Side-chain swaps in a minibinder against an aminopeptidase P family domain

The target is an aminopeptidase P family N-terminal domain-containing protein from Hyphomicrobiales.

Target sequence: MTIPSDIIQGQESAFPKEEYTRRQALAREGLAAAGLDALVVTGPENIFYLTGQQTPGYYTFQALILPADGDPVFLIRQLEYFNFIANTFISDAVVYQDGEDPIGLLVKLIESRGLASRRIAIDKRGWFLPIAVYEALQARLGTIGDGAGVIETFRAIKS

Starting binder sequence: MLSIFERAFIFYYVGWVLRAPLRYIRRRGKHTGPLTPDELREALEWLEEQAKYSSEVRFVLEQ

Modelled complex:
Amino acid sequence: MTIPSDIIQGQESAFPKEEYTRRQALAREGLAAAGLDALVVTGPENIFYLTGQQTPGYYTFQALILPADGDPVFLIRQLEYFNFIANTFISDAVVYQDGEDPIGLLVKLIESRGLASRRIAIDKRGWFLPIAVYEALQARLGTIGDGAGVIETFRAIKS
Amino acid sequence: MLSIFERAFIFYYVGWVLRAPLRYIRRRGKHTGPLTPDELREALEWLEEQAKYSSEVRFVLEQ
């Protein structure tokens, strides 16, 4: 690919970088208040809200890892990568190729960022969390918390 | 065996992933008209590279 990522990063974003920074900061505050160390987001509406990434590829796996005290990390399909760079301000992306195991790569990414023994939550009420994904995360990382309260807080949505 | 719906969706999806590359090419060209032959060639080269990694892109290029 010949398109330079440093030239196009965020150029097609729906909102300024500061808005995504604000949304992510609220999510980090919610994590801290809940005693959680990271949120794993797989739901497309919450990914779009927090980052600007969107795709019609409903069968294409993507995930945001948002640590309570660190920068976001994104796992993205190679085919989605240039749209991801253009739509978001996230520079820490791990790209997976077709034929790889993106759930296994998500676990390895969590481990490589020092989060495997930490208190990780995921949106368990999301329509786009296949049971197999949750089971793989639980089997390899142990207890996975419910992030619904954190998500409701940063979206300013009352249950 | 892909249904008519699945085939139509694949074309739509590949068009979606072309969005950022095409906008970059147009901005660099600084014009409002159709893509030039050189710009079209560049877009096709990008697609051919993606076909190494994506069965959807390979499917589209083979039609």

All structures and binding outcomes here are predictions, with no laboratory measurement behind them.

Round 1 makes the swap Y12F in the first helix of the starting binder, our parent, or best design so far. Predicted affinity turns out about the same. Either ring rests on target Pro56, so the hydroxyl appears dispensable. The parent stays.

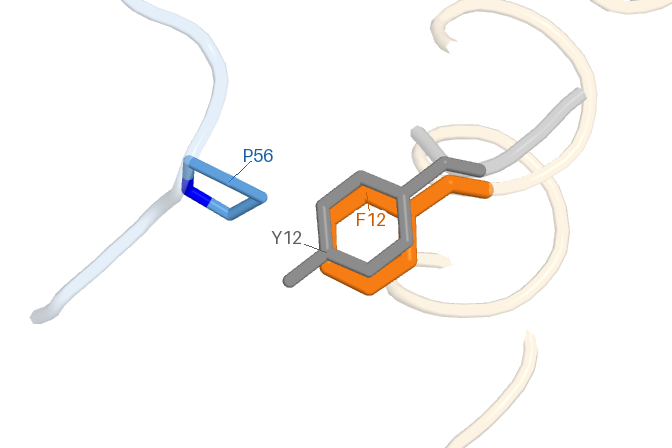
Y12F beside target Pro56, with the old side chain gray, the new one orange and the target blue. Throughout, dashed lines are the polar contacts of just the one model drawn; some don't hold up in repeat predictions, and the text doesn't count them.

Round 2 pairs F9I with Y13S, which is predicted to be very unfavorable for binding. In the parent, Phe9 lies against target Pro56, Tyr58 and Tyr59. Binder Tyr13 contacts target Pro56, Gly57, Leu79 and Glu80, and hydrogen-bonds to Thr60, Arg77 and Glu80. The variant cannot be placed reliably on the target. Smaller side chains probably cannot replace these rings, though the swaps' separate costs are unknown.

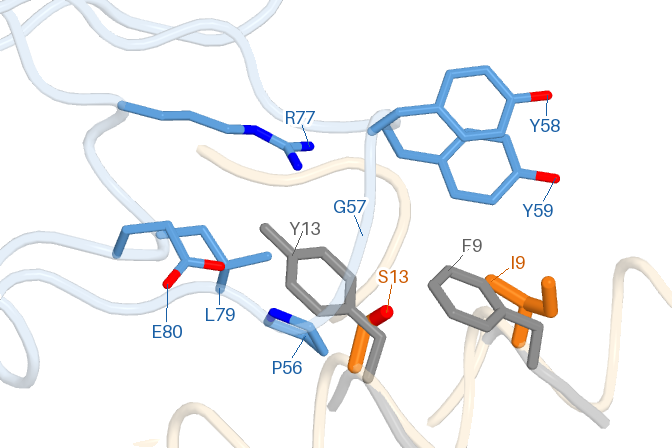
F9I and Y13S among target Pro56, Tyr58, Tyr59, Arg77, Leu79 and Glu80.

In round 3, A20H and Y24V make the modelled binder stick less tightly. Binder His20 keeps alanine's contacts with target Phe82 and Asn83 and adds Ala86, while position 24 trades target Pro4 and Ile8 for Phe82 and Ile85. Binder Tyr13 and Trp16 lose their respective hydrogen bonds to target Arg77 and Asn83, which may outweigh the new packing.

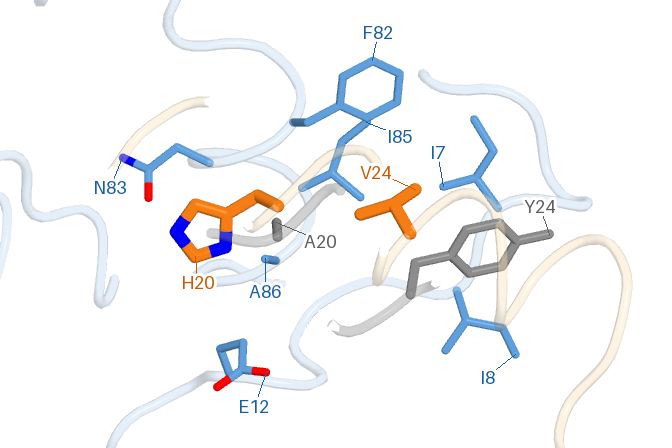
A20H and Y24V near target Ile8, Phe82, Asn83, Ile85 and Ala86.

Round 4's variant, Y12P with V17I, shows a loss in predicted affinity. Binder Ile17 keeps valine's contact with target Leu79 and adds Glu80 and a backbone hydrogen bond to Asn83. However, binder Pro12 leaves target Pro56, and binder Tyr13 loses its bond to target Thr60. Proline lacks the amide hydrogen that a helix uses, making it the likelier cause.

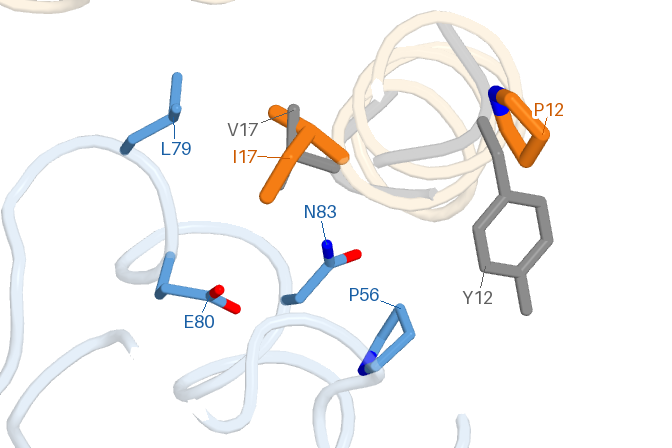
Y12P and V17I with target Pro56, Leu79, Glu80 and Asn83.

Round 5 brings F9N and R19I, and computed affinity worsens. Binder Asn9 gives up the ring's contacts with target Pro56, Tyr58 and Tyr59. Binder Arg19 only grazes target Asn83 and Asn87, and isoleucine finds no lasting partner. The binder shifts, plausibly for lack of Phe9, and its Trp16 and Ala20 lose backbone hydrogen bonds to target Asn83.

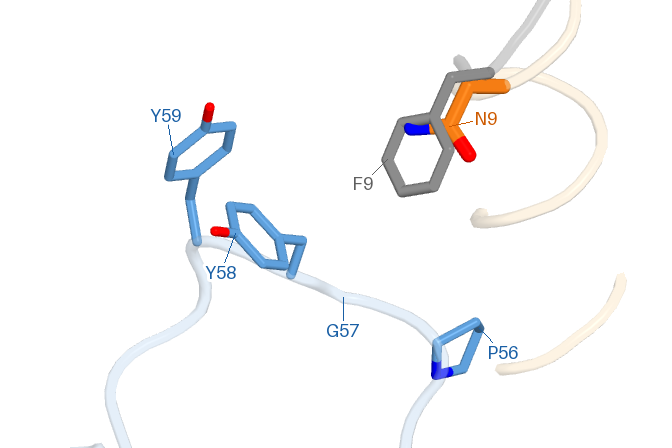
F9N beside target Pro56, Gly57, Tyr58 and Tyr59.

Following A20Y and S54L in round 6, predicted affinity turns out far lower. The parent's Ala20 sits against target Phe82 and Asn83, and its loop residue Ser54 against target Leu79. Both swaps add bulk where space may be tight, but with no dependable bound structure, crowding remains a guess.

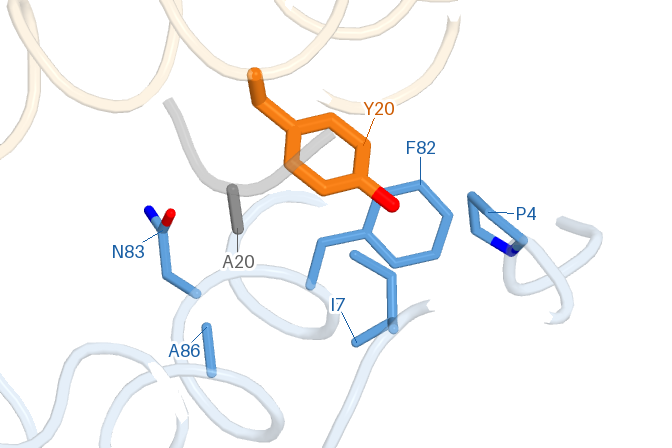
A20Y near target Pro4, Ile7, Phe82, Asn83 and Ala86.

Round 7 tries V17N, which is predicted to be favorable for binding. Binder Val17 touches target Leu79, whereas Asn17 also reaches Glu80. A compact polar amide may suit this border between hydrophobic and charged surface. Elsewhere, binder Tyr24 gains a hydrogen bond to target Asp6, and binder Gln50 meets target Phe82. This variant becomes the parent.

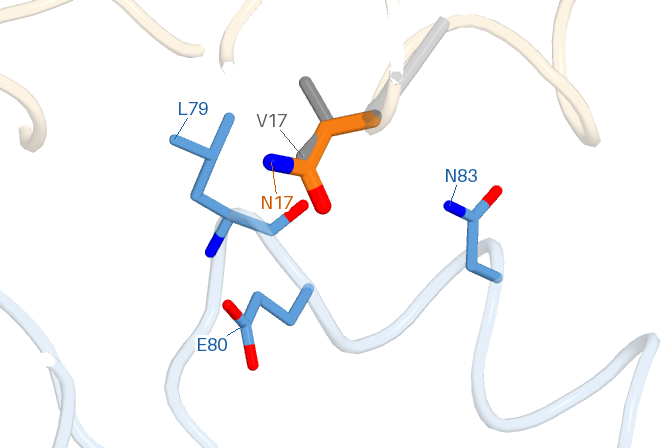
V17N with target Leu79, Glu80 and Asn83.

In round 8, N17W and E56D are expected to make the binder stick far less tightly. The parent's Glu56, in the third helix, hydrogen-bonds to target Tyr59 and forms a salt bridge with target Arg77. Aspartate may be too short for this, and tryptophan too large for Asn17's place beside target Leu79 and Glu80. No trustworthy complex emerges to test either idea.

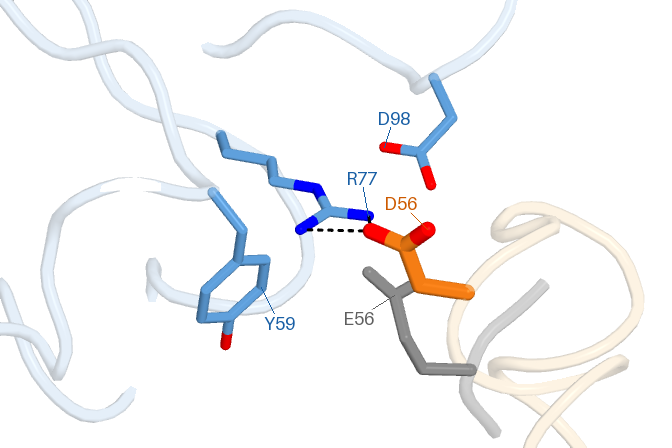
E56D with target Tyr59, Arg77 and Asp98.

Round 9's variant, N17F with R23V, shows a large loss in computed affinity. It puts a ring where binder Asn17 meets target Leu79 and Glu80, and removes the charge that pairs binder Arg23 with target Glu12. Its placement is uncertain. Crowding at position 17 would fit this round and round 8, although neither isolates it.

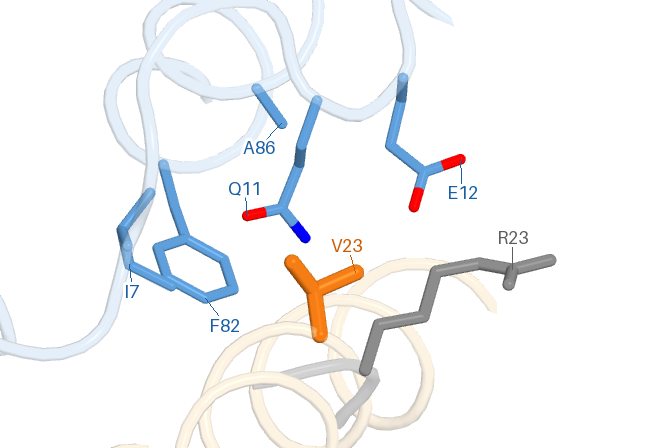
R23V near target Ile7, Gln11, Glu12, Phe82 and Ala86.

Round 10 introduces F9Y and E56K, and predicted affinity worsens sharply. Binder Tyr9 hydrogen-bonds to the backbone of target Pro56 and Tyr58, but keeps only Tyr58 as a packing partner. Binder Lys56 loses glutamate's hold on target Tyr59 and sets a positive charge beside target Arg77. Turning a salt bridge into repulsion probably contributes to the loss.

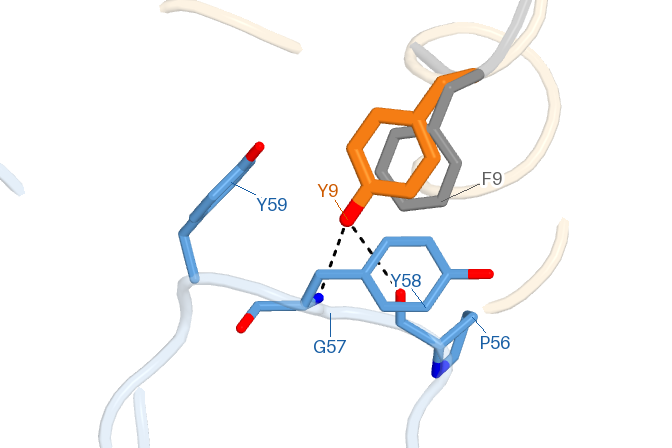
F9Y beside target Pro56, Gly57, Tyr58 and Tyr59.

Following I25T in round 11, modelled affinity turns out lower. Binder Ile25 leans on target Ile3, while the smaller, more polar threonine makes no lasting contact. The links from binder Tyr24 to target Asp6 and from binder Gln50 to target Phe82 also disappear, suggesting that isoleucine helps steady the wider interface.

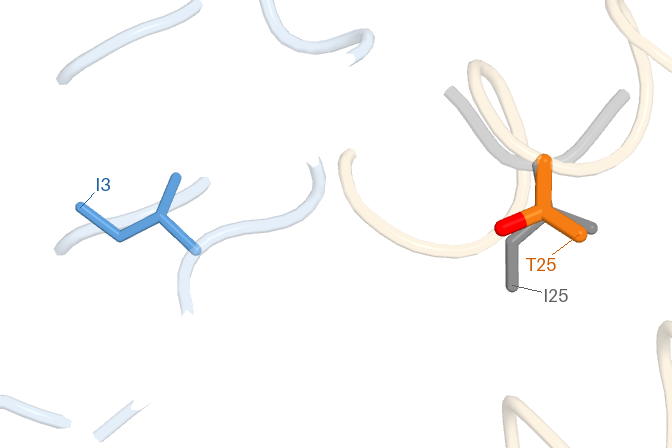
I25T beside target Ile3.

Round 12 combines N17L and Q50E, a pair predicted to be unfavorable for binding. Binder Leu17 touches target Leu79 and Glu80, as asparagine does. In the second helix, binder position 50 exchanges packing against target Leu79 and Phe82 for a hydrogen bond to Gln78, perhaps because a charge suits that hydrophobic surface poorly. Binder Tyr13, Trp16 and Tyr24 also lose hydrogen bonds to the target.

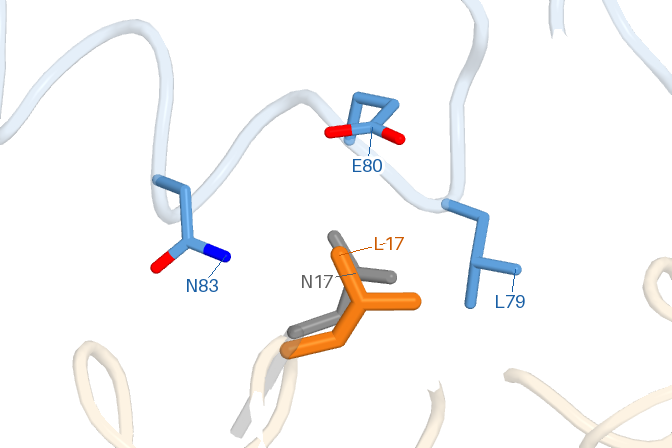
N17L with target Leu79, Glu80 and Asn83.

In round 13, F9M and Y12E make the modelled binder hold less tightly. Binder Met9 keeps target Tyr58 but loses Pro56 and Tyr59, and binder Glu12 also lets go of target Pro56. A flexible chain and a charged one seem to cover this patch less well than the aromatic rings.

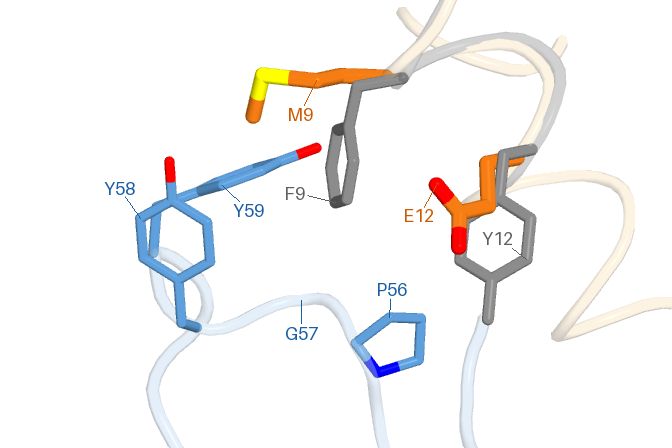
F9M and Y12E beside target Pro56, Gly57, Tyr58 and Tyr59.

Round 14's variant, Y53T with S54A, shows a gain in predicted affinity. Binder Tyr53 lies against target Gln78 and Gln97, whereas Thr53 hydrogen-bonds to Gln97. Binder Ser54 only brushes the target in this parent, while Ala54 settles onto target Leu79. Matching a hydroxyl to an amide and a methyl to a leucine makes chemical sense, but either swap could supply the gain. Both pass into the new parent.

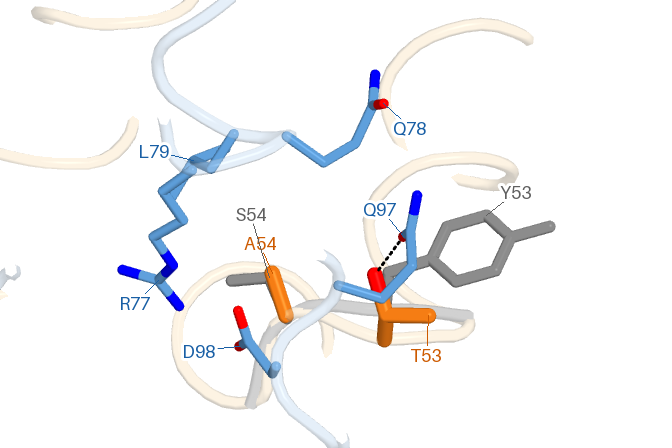
Y53T and S54A with target Arg77, Gln78, Leu79, Gln97 and Asp98.

Round 15 brings Y12L and E45D, and computed affinity is roughly maintained. Binder Leu12 covers target Pro56 as tyrosine does, suggesting that a nonpolar surface is enough without a ring. Binder position 45 has no stable target partner with either acid. The parent stays.

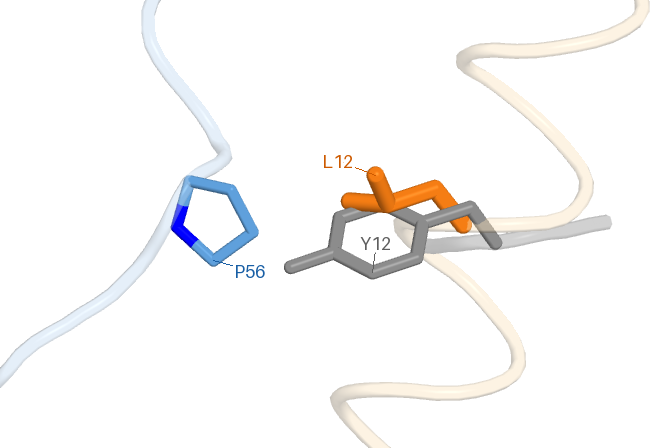
Y12L beside target Pro56.

Following P21F and R23A in round 16, predicted affinity turns out higher. Binder Phe21 meets target Phe82, as proline does, but may offer a broader surface and a more regular helix. Binder Ala23 gives up the salt bridge to target Glu12, which is evidently dispensable here. Binder Tyr24 also reaches target Phe82, and the hydrogen bonds around target Asn83 rearrange. Neither swap can be credited alone, and this variant becomes the parent.

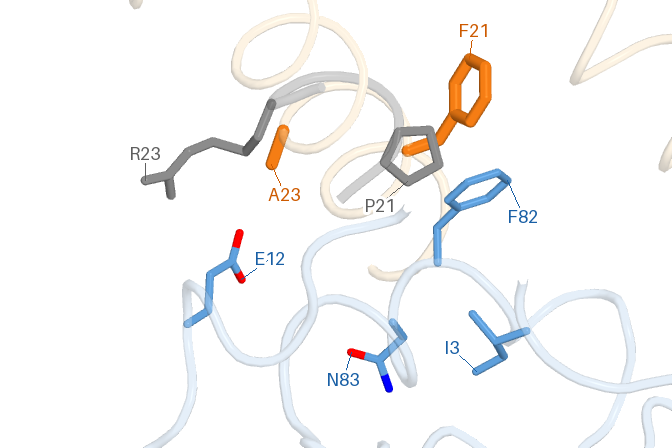
P21F and R23A with target Ile3, Glu12, Phe82 and Asn83.

Round 17 tries T32N, which is predicted to be about neutral for binding. Neither side chain at this binder loop position engages the target consistently, which fits the result. The parent stays.

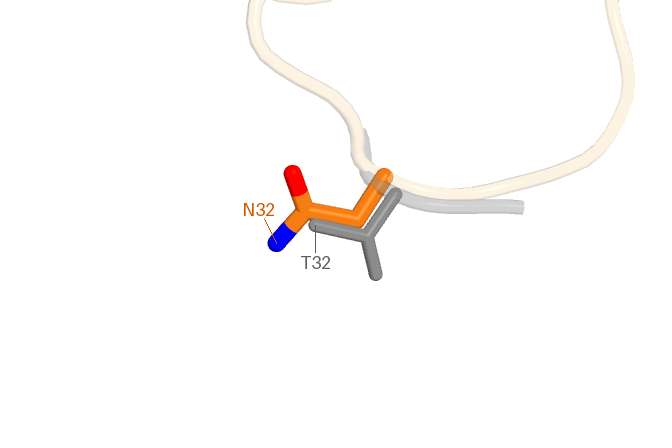
T32N, with no target residue near enough to be drawn.

The best design is the round 16 variant, carrying V17N, P21F, R23A, Y53T and S54A. It is predicted to bind far better than the starting binder, with a confidently modelled interface.

Final binder sequence: MLSIFERAFIFYYVGWNLRAFLAYIRRRGKHTGPLTPDELREALEWLEEQAKTASEVRFVLEQ

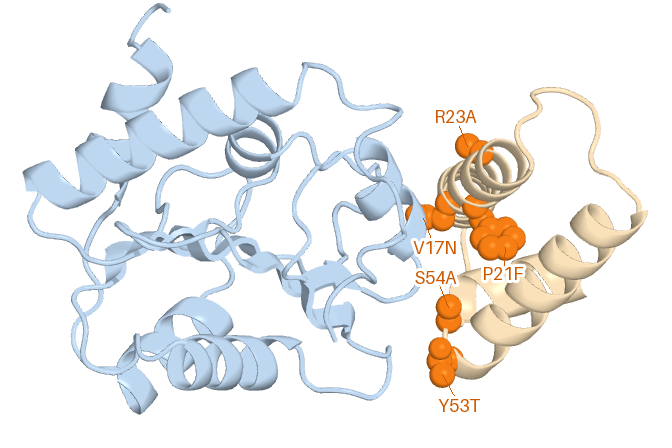
The final complex, with the target pale blue, the binder pale orange and side chains that differ from the start as orange spheres.

The predictions favor a binder whose first helix presents Phe9 to target Pro56, Tyr58 and Tyr59, and Tyr13 for hydrogen bonds to target Thr60, Arg77 and Glu80. Binder Trp16, never swapped, spans target Pro56 and Asn83, while binder position 12 accepts tyrosine, phenylalanine or leucine. Further along the binder, they favor the compact, polar Asn17 beside target Leu79 and Glu80, the small Ala20 and aromatic Phe21 against target Phe82, and the hydrophobic Ile25.

Beyond that helix, the favored binder sets uncharged Gln50 against target Leu79, keeps position 54 small, and offers acidic Glu56 to target Arg77 and Tyr59. Its Thr53 hydrogen-bonds to a target glutamine, Gln78 in the final model. The predictions discourage replacing binder Phe9 or Tyr13, placing proline or glutamate at 12, adding bulk at 17, 20 or 54, putting threonine at 25 or an acid at 50, and shortening Glu56 or reversing its charge. Apart from I25T, these cautions come from paired swaps and remain tentative for any single position.